# Fitting a minibinder around a helical isoleucine

An isoleucine on a helix of the target, an N-acetyltransferase domain-containing protein from Aeromonas, lay at the center of this site. The starting 86-residue minibinder surrounded it with side chains from its third and fourth helices.

Target sequence: MIRPLSATDLDAAVEIWYQASVQAHDFIPAAFWHEQQAAMRNIYLPAGKNWVYEEEGQLLGFISWYQGSVAALFISPDHQLHGLGRQLLEHLKAQYDRLELTVYAENEQARRFYCRNGFKEGEQQLCEHSGHPELVMHWQRG

Starting binder: RKLSKDELKDREEMMEYIKELEKAEGKDEAIAIVREMLKEWKQATEEEKKFIENVLDYVEENPDKIDFEDWKNDMVKFLKRLVLKR

All structures and binding effects described here were computed, and none was measured. Each variant was built on and compared with the template, meaning the best design so far. Mutated residues always belong to the binder, and the partners they touch to the target.

## The helices over Ile43 and Ala47

The first variant had isoleucine in place of Val55, which rested on the target's Ile43 and Ala47, and leucine in place of Arg81, which hydrogen-bonded to His129. In predicted binding, it was far inferior to the template. No reliable pose emerged, so crowding at 55 and a lost polar contact at 81 remained only possibilities.

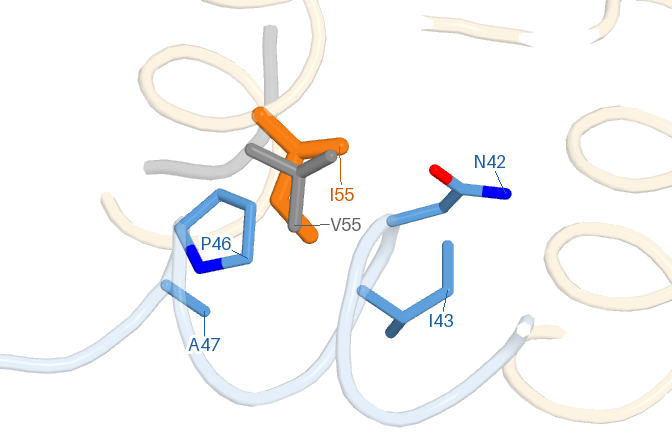
Isoleucine (orange) in place of Val55 (gray), with the target's Asn42, Ile43, Pro46 and Ala47 (blue). Here and below, any dashes link polar atoms that lie close in one sampled model; the text follows the consensus of the predictions, so the two can differ.

Next came asparagine in place of Glu47, which grazed the target's Tyr66 and Gln67, and methionine in place of Asn54, which hydrogen-bonded to the backbone of the target's Ala47. Under these mutations, the modelled interface became much weaker. The binder could not be placed with confidence, perhaps because methionine cannot reproduce an amide's hydrogen bond.

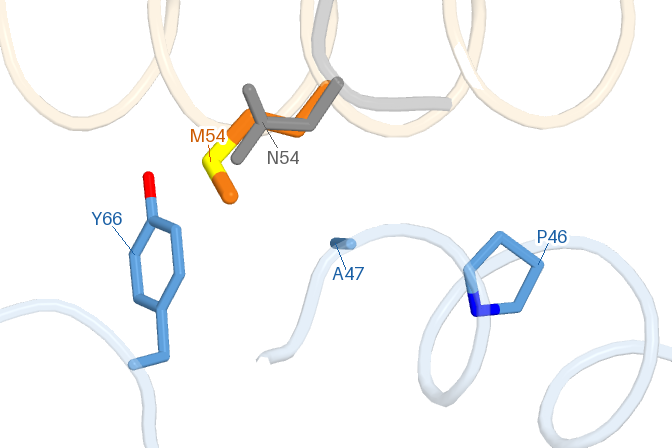
Methionine in place of Asn54, near the target's Pro46, Ala47 and Tyr66.

Leucine in place of Asn54 was then paired with isoleucine in place of Tyr58, whose ring lay against Ala7, Leu10 and Pro46. Predicted association was strongly disfavored relative to the template. The binder docked differently, with Ile58 on the target's Ile43, Tyr44 and Tyr66 and Leu54 lacking a steady partner. The original pair may have helped align helix 3.

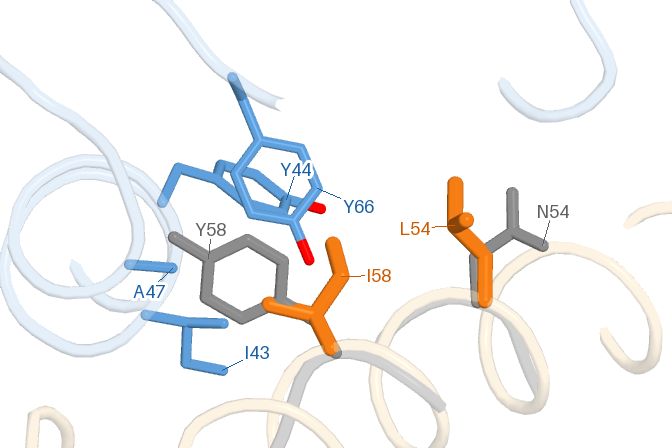
Isoleucine in place of Tyr58 and leucine in place of Asn54, with the old binder overlaid on the new pose by the target's Ile43, Tyr44, Ala47 and Tyr66.

Glutamine in place of Phe51 removed a ring that touched Ile43, Tyr44, Ala47 and Tyr66, while tryptophan in place of Asp74 removed a hydrogen-bond partner of Asn42. The pair presumably made a much poorer binder. The pose shifted: Gln51 bonded to the target's Gln67, Trp74 met its Gln36 and Ala39, and Asn54 let go of Ala47. The bulky indole may not have fitted beside Asn42.

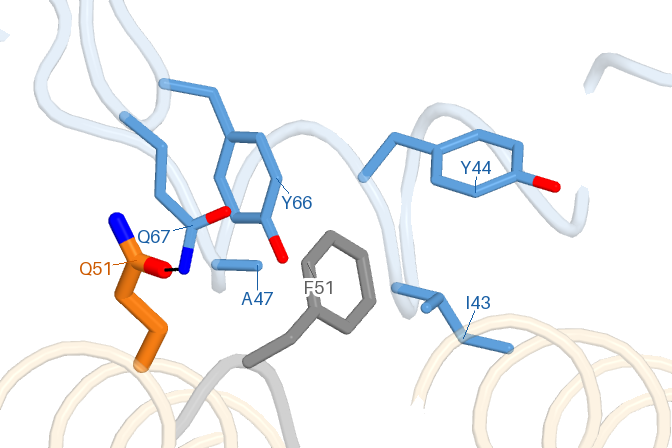
Glutamine in place of Phe51, among the target's Ile43, Tyr44, Ala47, Tyr66 and Gln67.

## The connecting loop and its flanking helices

Tyrosine in place of Lys65, a loop residue lying on Ala7 and Thr8, came with proline in place of Met75, which touched Ile43. The computed interface became far weaker. Tyr65 kept Ala7 and the backbone hydrogen bond to the target's Arg41, but Pro75 scarcely reached Ile43. Proline lacks the amide hydrogen a helix needs and plausibly distorted helix 4.

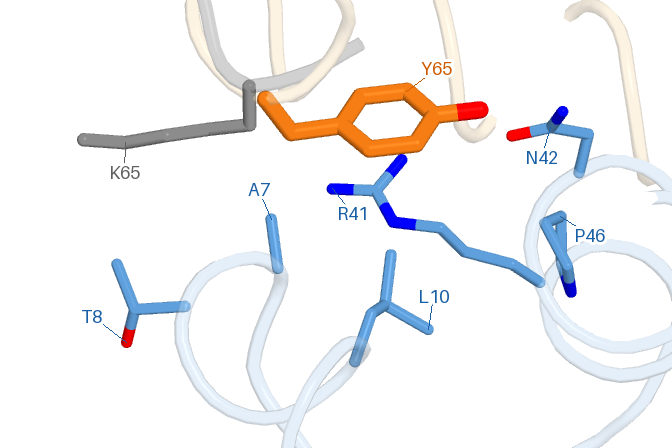
Tyrosine in place of Lys65, near the target's Ala7, Thr8 and Arg41.

On helix 4, glutamine in place of Trp71, a neighbor of Asn42, accompanied valine in place of Phe78, which covered Ile43 and Tyr44. Association was predicted to be heavily disfavored. There was no dependable pose to inspect, though losing both rings may have stripped away too much nonpolar surface.

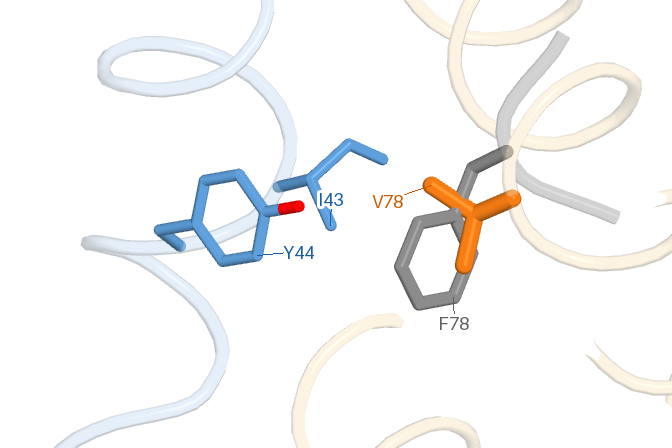
Valine in place of Phe78, beside the target's Ile43 and Tyr44.

Tyrosine in place of Lys65 returned, now with glycine in place of Lys50, which only brushed Tyr66 and Gln67. In predicted binding, this variant was far superior, and it became the template. Tyr65 made the same contacts as the lysine and Gly50 hardly touched Tyr66, so the contacts did not explain the gain.

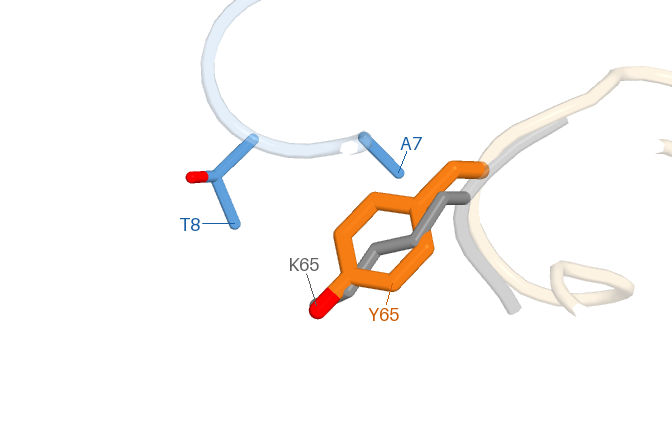
Tyrosine in place of Lys65, beside the target's Ala7 and Thr8.

## Helix 3, from the target's Tyr66 to its Ala7

Leucine in place of Phe51 and threonine in place of Val55 altered neighbors that both covered Ile43 and Ala47. The modelled interface became much weaker. Leu51 lost Ile43, while Thr55 hydrogen-bonded to that residue's backbone and lost Ala47. The binder's Trp71 and Asp74 also lost packing, suggesting that the new bond could not repay a looser nonpolar center.

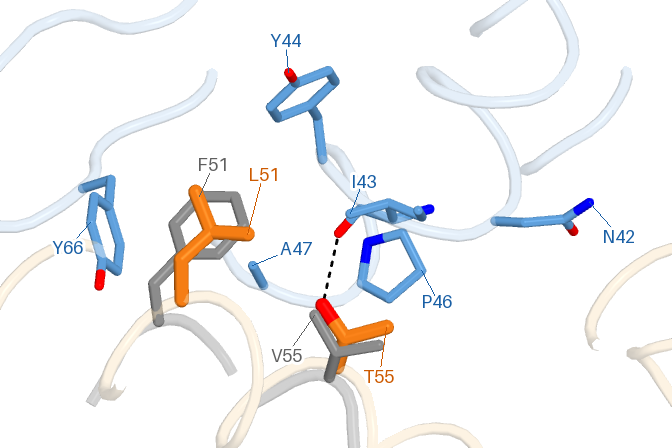
Leucine in place of Phe51 and threonine in place of Val55, around the target's Ile43, Tyr44, Ala47 and Tyr66.

Phenylalanine in place of Tyr58, then resting on Leu10 and Pro46, was combined with lysine in place of Tyr65, over Ala7 and Thr8. Predicted association was on par with the template, which was retained. Phe58 touched Ala7, Leu10 and Pro46, and Lys65 lost Thr8. A ring without the hydroxyl apparently sufficed at 58.

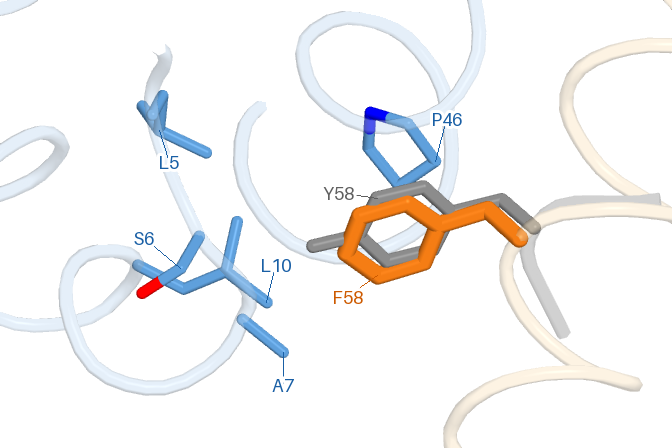
Phenylalanine in place of Tyr58, near the target's Ala7, Leu10 and Pro46.

Another variant carried tryptophan in place of Tyr58 and isoleucine in place of Met75, the residue beside Ile43. It presumably bound about as well as the template. Trp58 lay on Ala7, Leu10 and Pro46, and Ile75 kept Ile43, probably because both preserved the character of the old side chains.

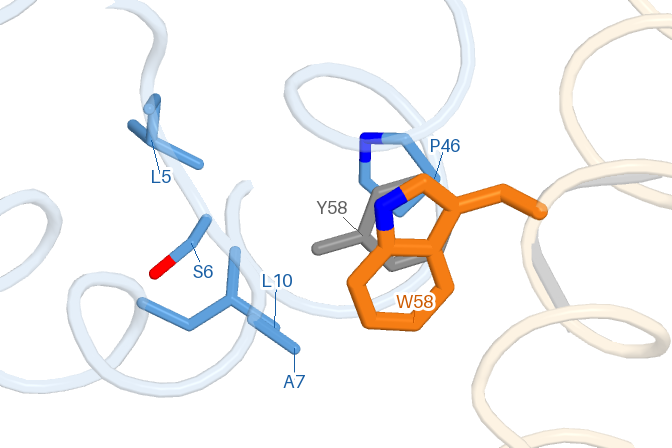
Tryptophan in place of Tyr58, near the target's Ala7, Leu10 and Pro46.

Lysine in place of Glu47, which now had a backbone hydrogen bond with the target's Tyr66, joined isoleucine in place of Tyr58. The computed interface became far weaker, with no trustworthy pose. The charge reversal may have contributed, but both variants with Ile58 had fared badly, hinting that a branched side chain could not replace the flat ring.

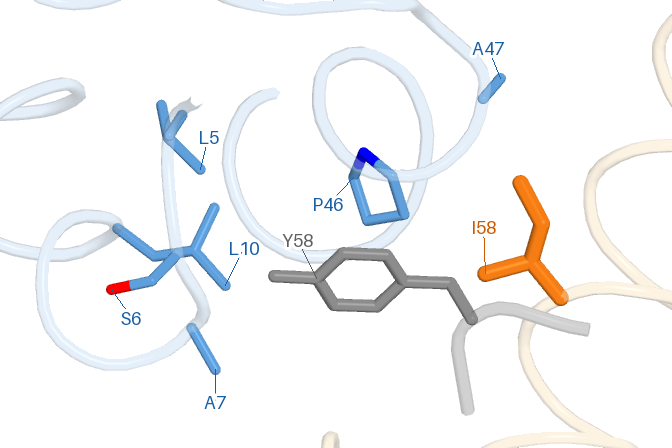
Isoleucine in place of Tyr58, near the target's Ala7, Leu10, Pro46 and Ala47.

## Around Asn42, His129 and Tyr66

Glutamate in place of Asp70, which barely reached Asn42, came with valine in place of Arg81, which leaned on His129. Predicted association matched the template's. The longer Glu70 hydrogen-bonded to Asn42, while Val81 had no lasting contact. Either the changes offset each other or neither mattered much.

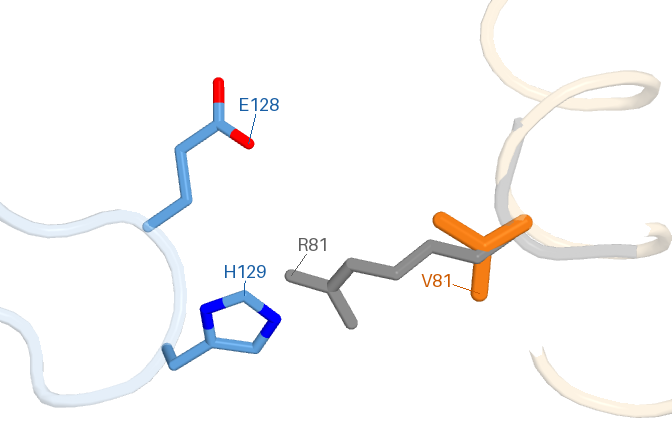
Valine in place of Arg81, with the target's Glu128 and His129.

Tryptophan in place of Phe51, between Ile43 and Tyr66, was tried with phenylalanine in place of Tyr58, on Leu10 and Pro46. In predicted binding, the variant was inferior to the template. Trp51 held Tyr66 but lost Ile43, Tyr44 and Ala47. Since Phe58 had been tolerated earlier, the oversized indole was the likelier cause.

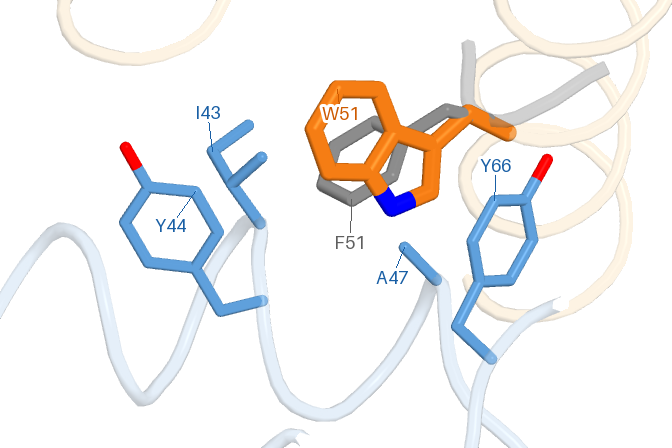
Tryptophan in place of Phe51, with the target's Ile43, Tyr44, Ala47 and Tyr66.

Phenylalanine in place of the binder's Ile66, a loop residue that skimmed Leu10, Arg41 and Asn42, accompanied serine in place of Asp74, which touched Ala38, Asn42 and Ile43. The modelled interface became stronger, and this variant became the template. Phe66 settled against Leu10, Asn42 and Pro46, and Ser74 kept the hydrogen bond to Asn42. The binder's Tyr58 left Leu10 and bonded to the backbone of Ala7, while its Asp70 bonded to Asn42. The ring may have filled spare room while serine preserved polar pairing, but neither was tested alone.

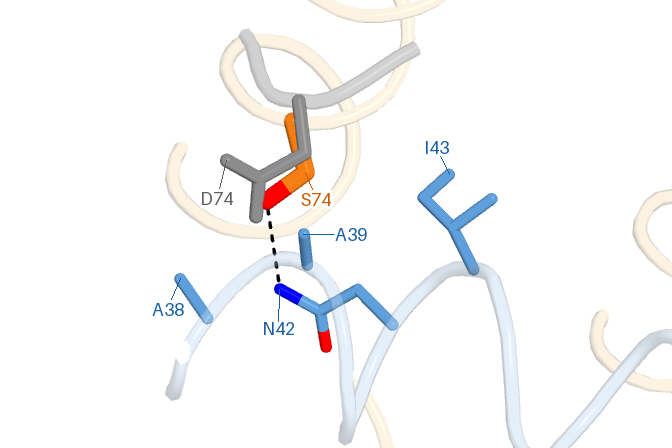
Serine in place of Asp74, with the target's Ala38, Ala39, Asn42 and Ile43.

Serine in place of Asp70 and phenylalanine in place of Arg81 changed the hydrogen-bond partners of Asn42 and His129, respectively. Computed association was level with the new template. Ser70 still bonded to Asn42, and Phe81 lay against Glu128 and His129, perhaps trading polar contact for packing.

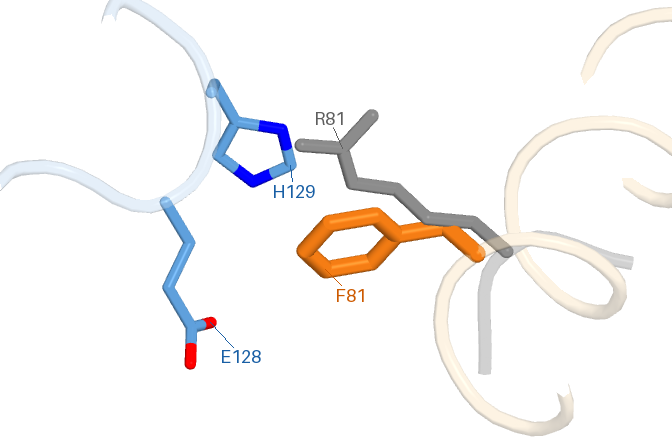
Phenylalanine in place of Arg81, beside the target's Glu128 and His129.

## The binder's loops and the flank by Tyr44

Phenylalanine in place of the binder's Trp41, which had no steady target partner, was paired with lysine in place of Tyr65, on Ala7 and Thr8. Expected binding was comparable to the template's. Phe41 stayed out of the interface, and Lys65 kept Ala7 and the bond to the target's Arg41, a backbone interaction that apparently did not need tyrosine.

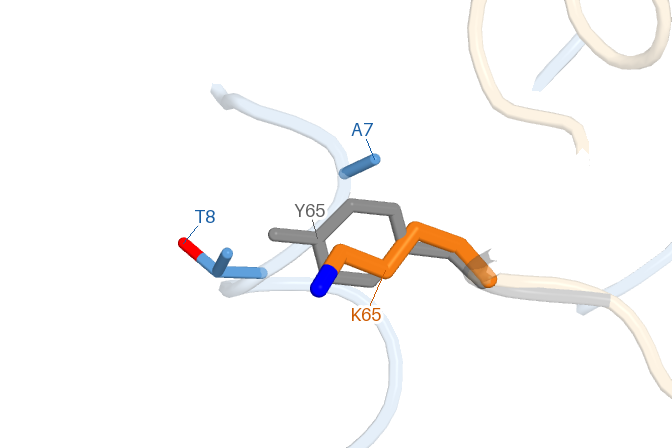
Lysine in place of Tyr65, beside the target's Ala7 and Thr8.

Tyrosine in place of Phe51, the ring spanning Ile43 to Tyr66, came with histidine in place of Arg81, the partner of His129. The predicted interface became neither stronger nor weaker. Tyr51 kept Ala47 and Tyr66 but lost Ile43 and Tyr44. His81 hydrogen-bonded to Glu128, possibly compensating.

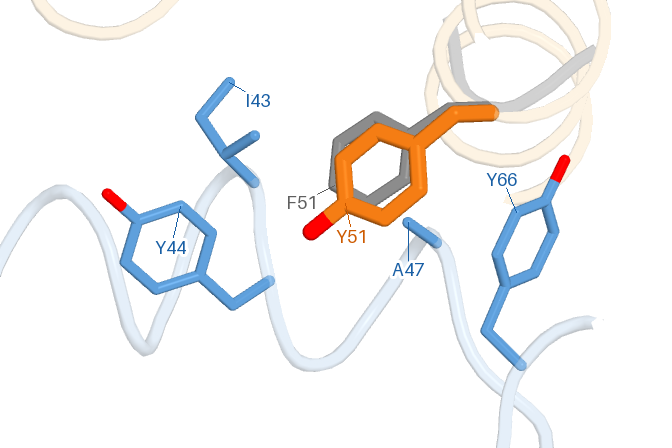
Tyrosine in place of Phe51, with the target's Ile43, Tyr44, Ala47 and Tyr66.

Glutamine in place of Phe51 reappeared, with alanine in place of Asp70, which bonded to Asn42. Modelled association was on par with the template. Gln51 retained only Tyr66, including the backbone bond, and Ala70 just grazed Asn42. These thinner contacts did not explain the tolerance, although the remodelled loop may have steadied the pose.

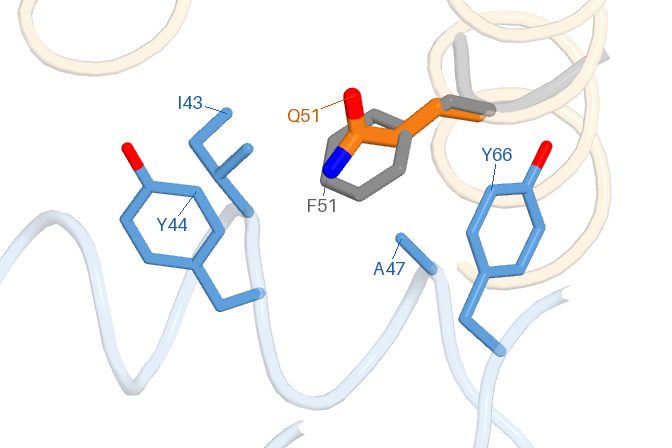
Glutamine in place of Phe51, with the target's Ile43, Tyr44, Ala47 and Tyr66.

Aspartate in place of Glu47, which touched the target's Tyr66 and Gln67, joined valine in place of Phe78, on Ile43 and Tyr44. The variant presumably bound about as well as the template. Asp47 kept the backbone bond to Tyr66, and Val78 kept Ile43. The binder's Lys85 lost a salt bridge with Glu128, but its Arg81 gained a hydrogen bond to Tyr44, perhaps making up for the missing ring.

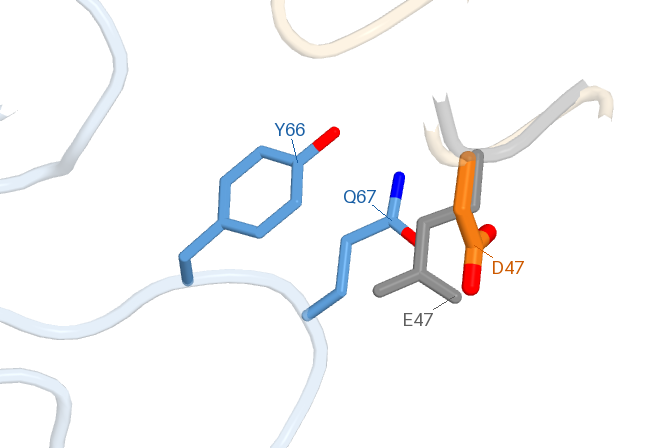
Aspartate in place of Glu47, beside the target's Tyr66 and Gln67.

## What the whole site wants

The best design carried Gly50, Tyr65, Phe66 and Ser74, and was predicted to bind far better than the starting one.

Final binder: RKLSKDELKDREEMMEYIKELEKAEGKDEAIAIVREMLKEWKQATEEEKGFIENVLDYVEENPDYFDFEDWKNSMVKFLKRLVLKR

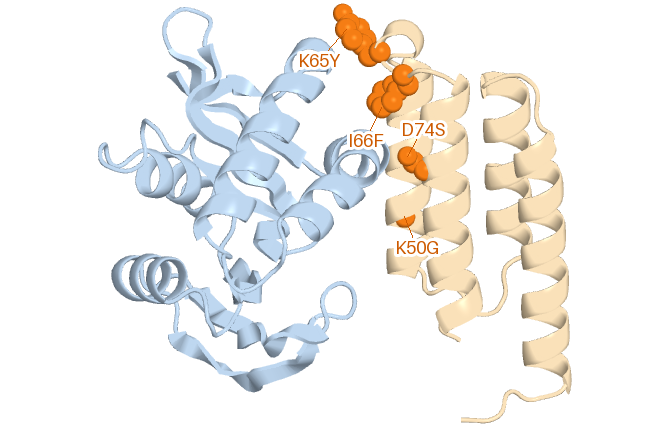
The final complex, with the target pale blue, the binder pale orange and the side chains that differ from the start as orange spheres.

The predictions favored nonpolar cover for the target's Ile43, supplied by the binder's Phe51, Val55, Met75 and Phe78, with Asn54 bonding to the backbone of the target's Ala47. They also favored aromatic rings at binder positions 58 and 66, near the target's Pro46, and a small polar residue at 74 facing its Asn42. Gly50 and Tyr65 helped as a pair, although lysine could return at 65 in variants that held level. Binder positions 70 and 81 were permissive, and smaller residues at 51 or 78 were tolerated only on the final template.

Because mutations came in pairs, the warnings are inferences. The predictions argued against proline within helix 4, tryptophan at 51 or 74, isoleucine at 58, nonpolar replacements for Asn54, larger or more polar residues at 55, and removing Trp71 and Phe78 together.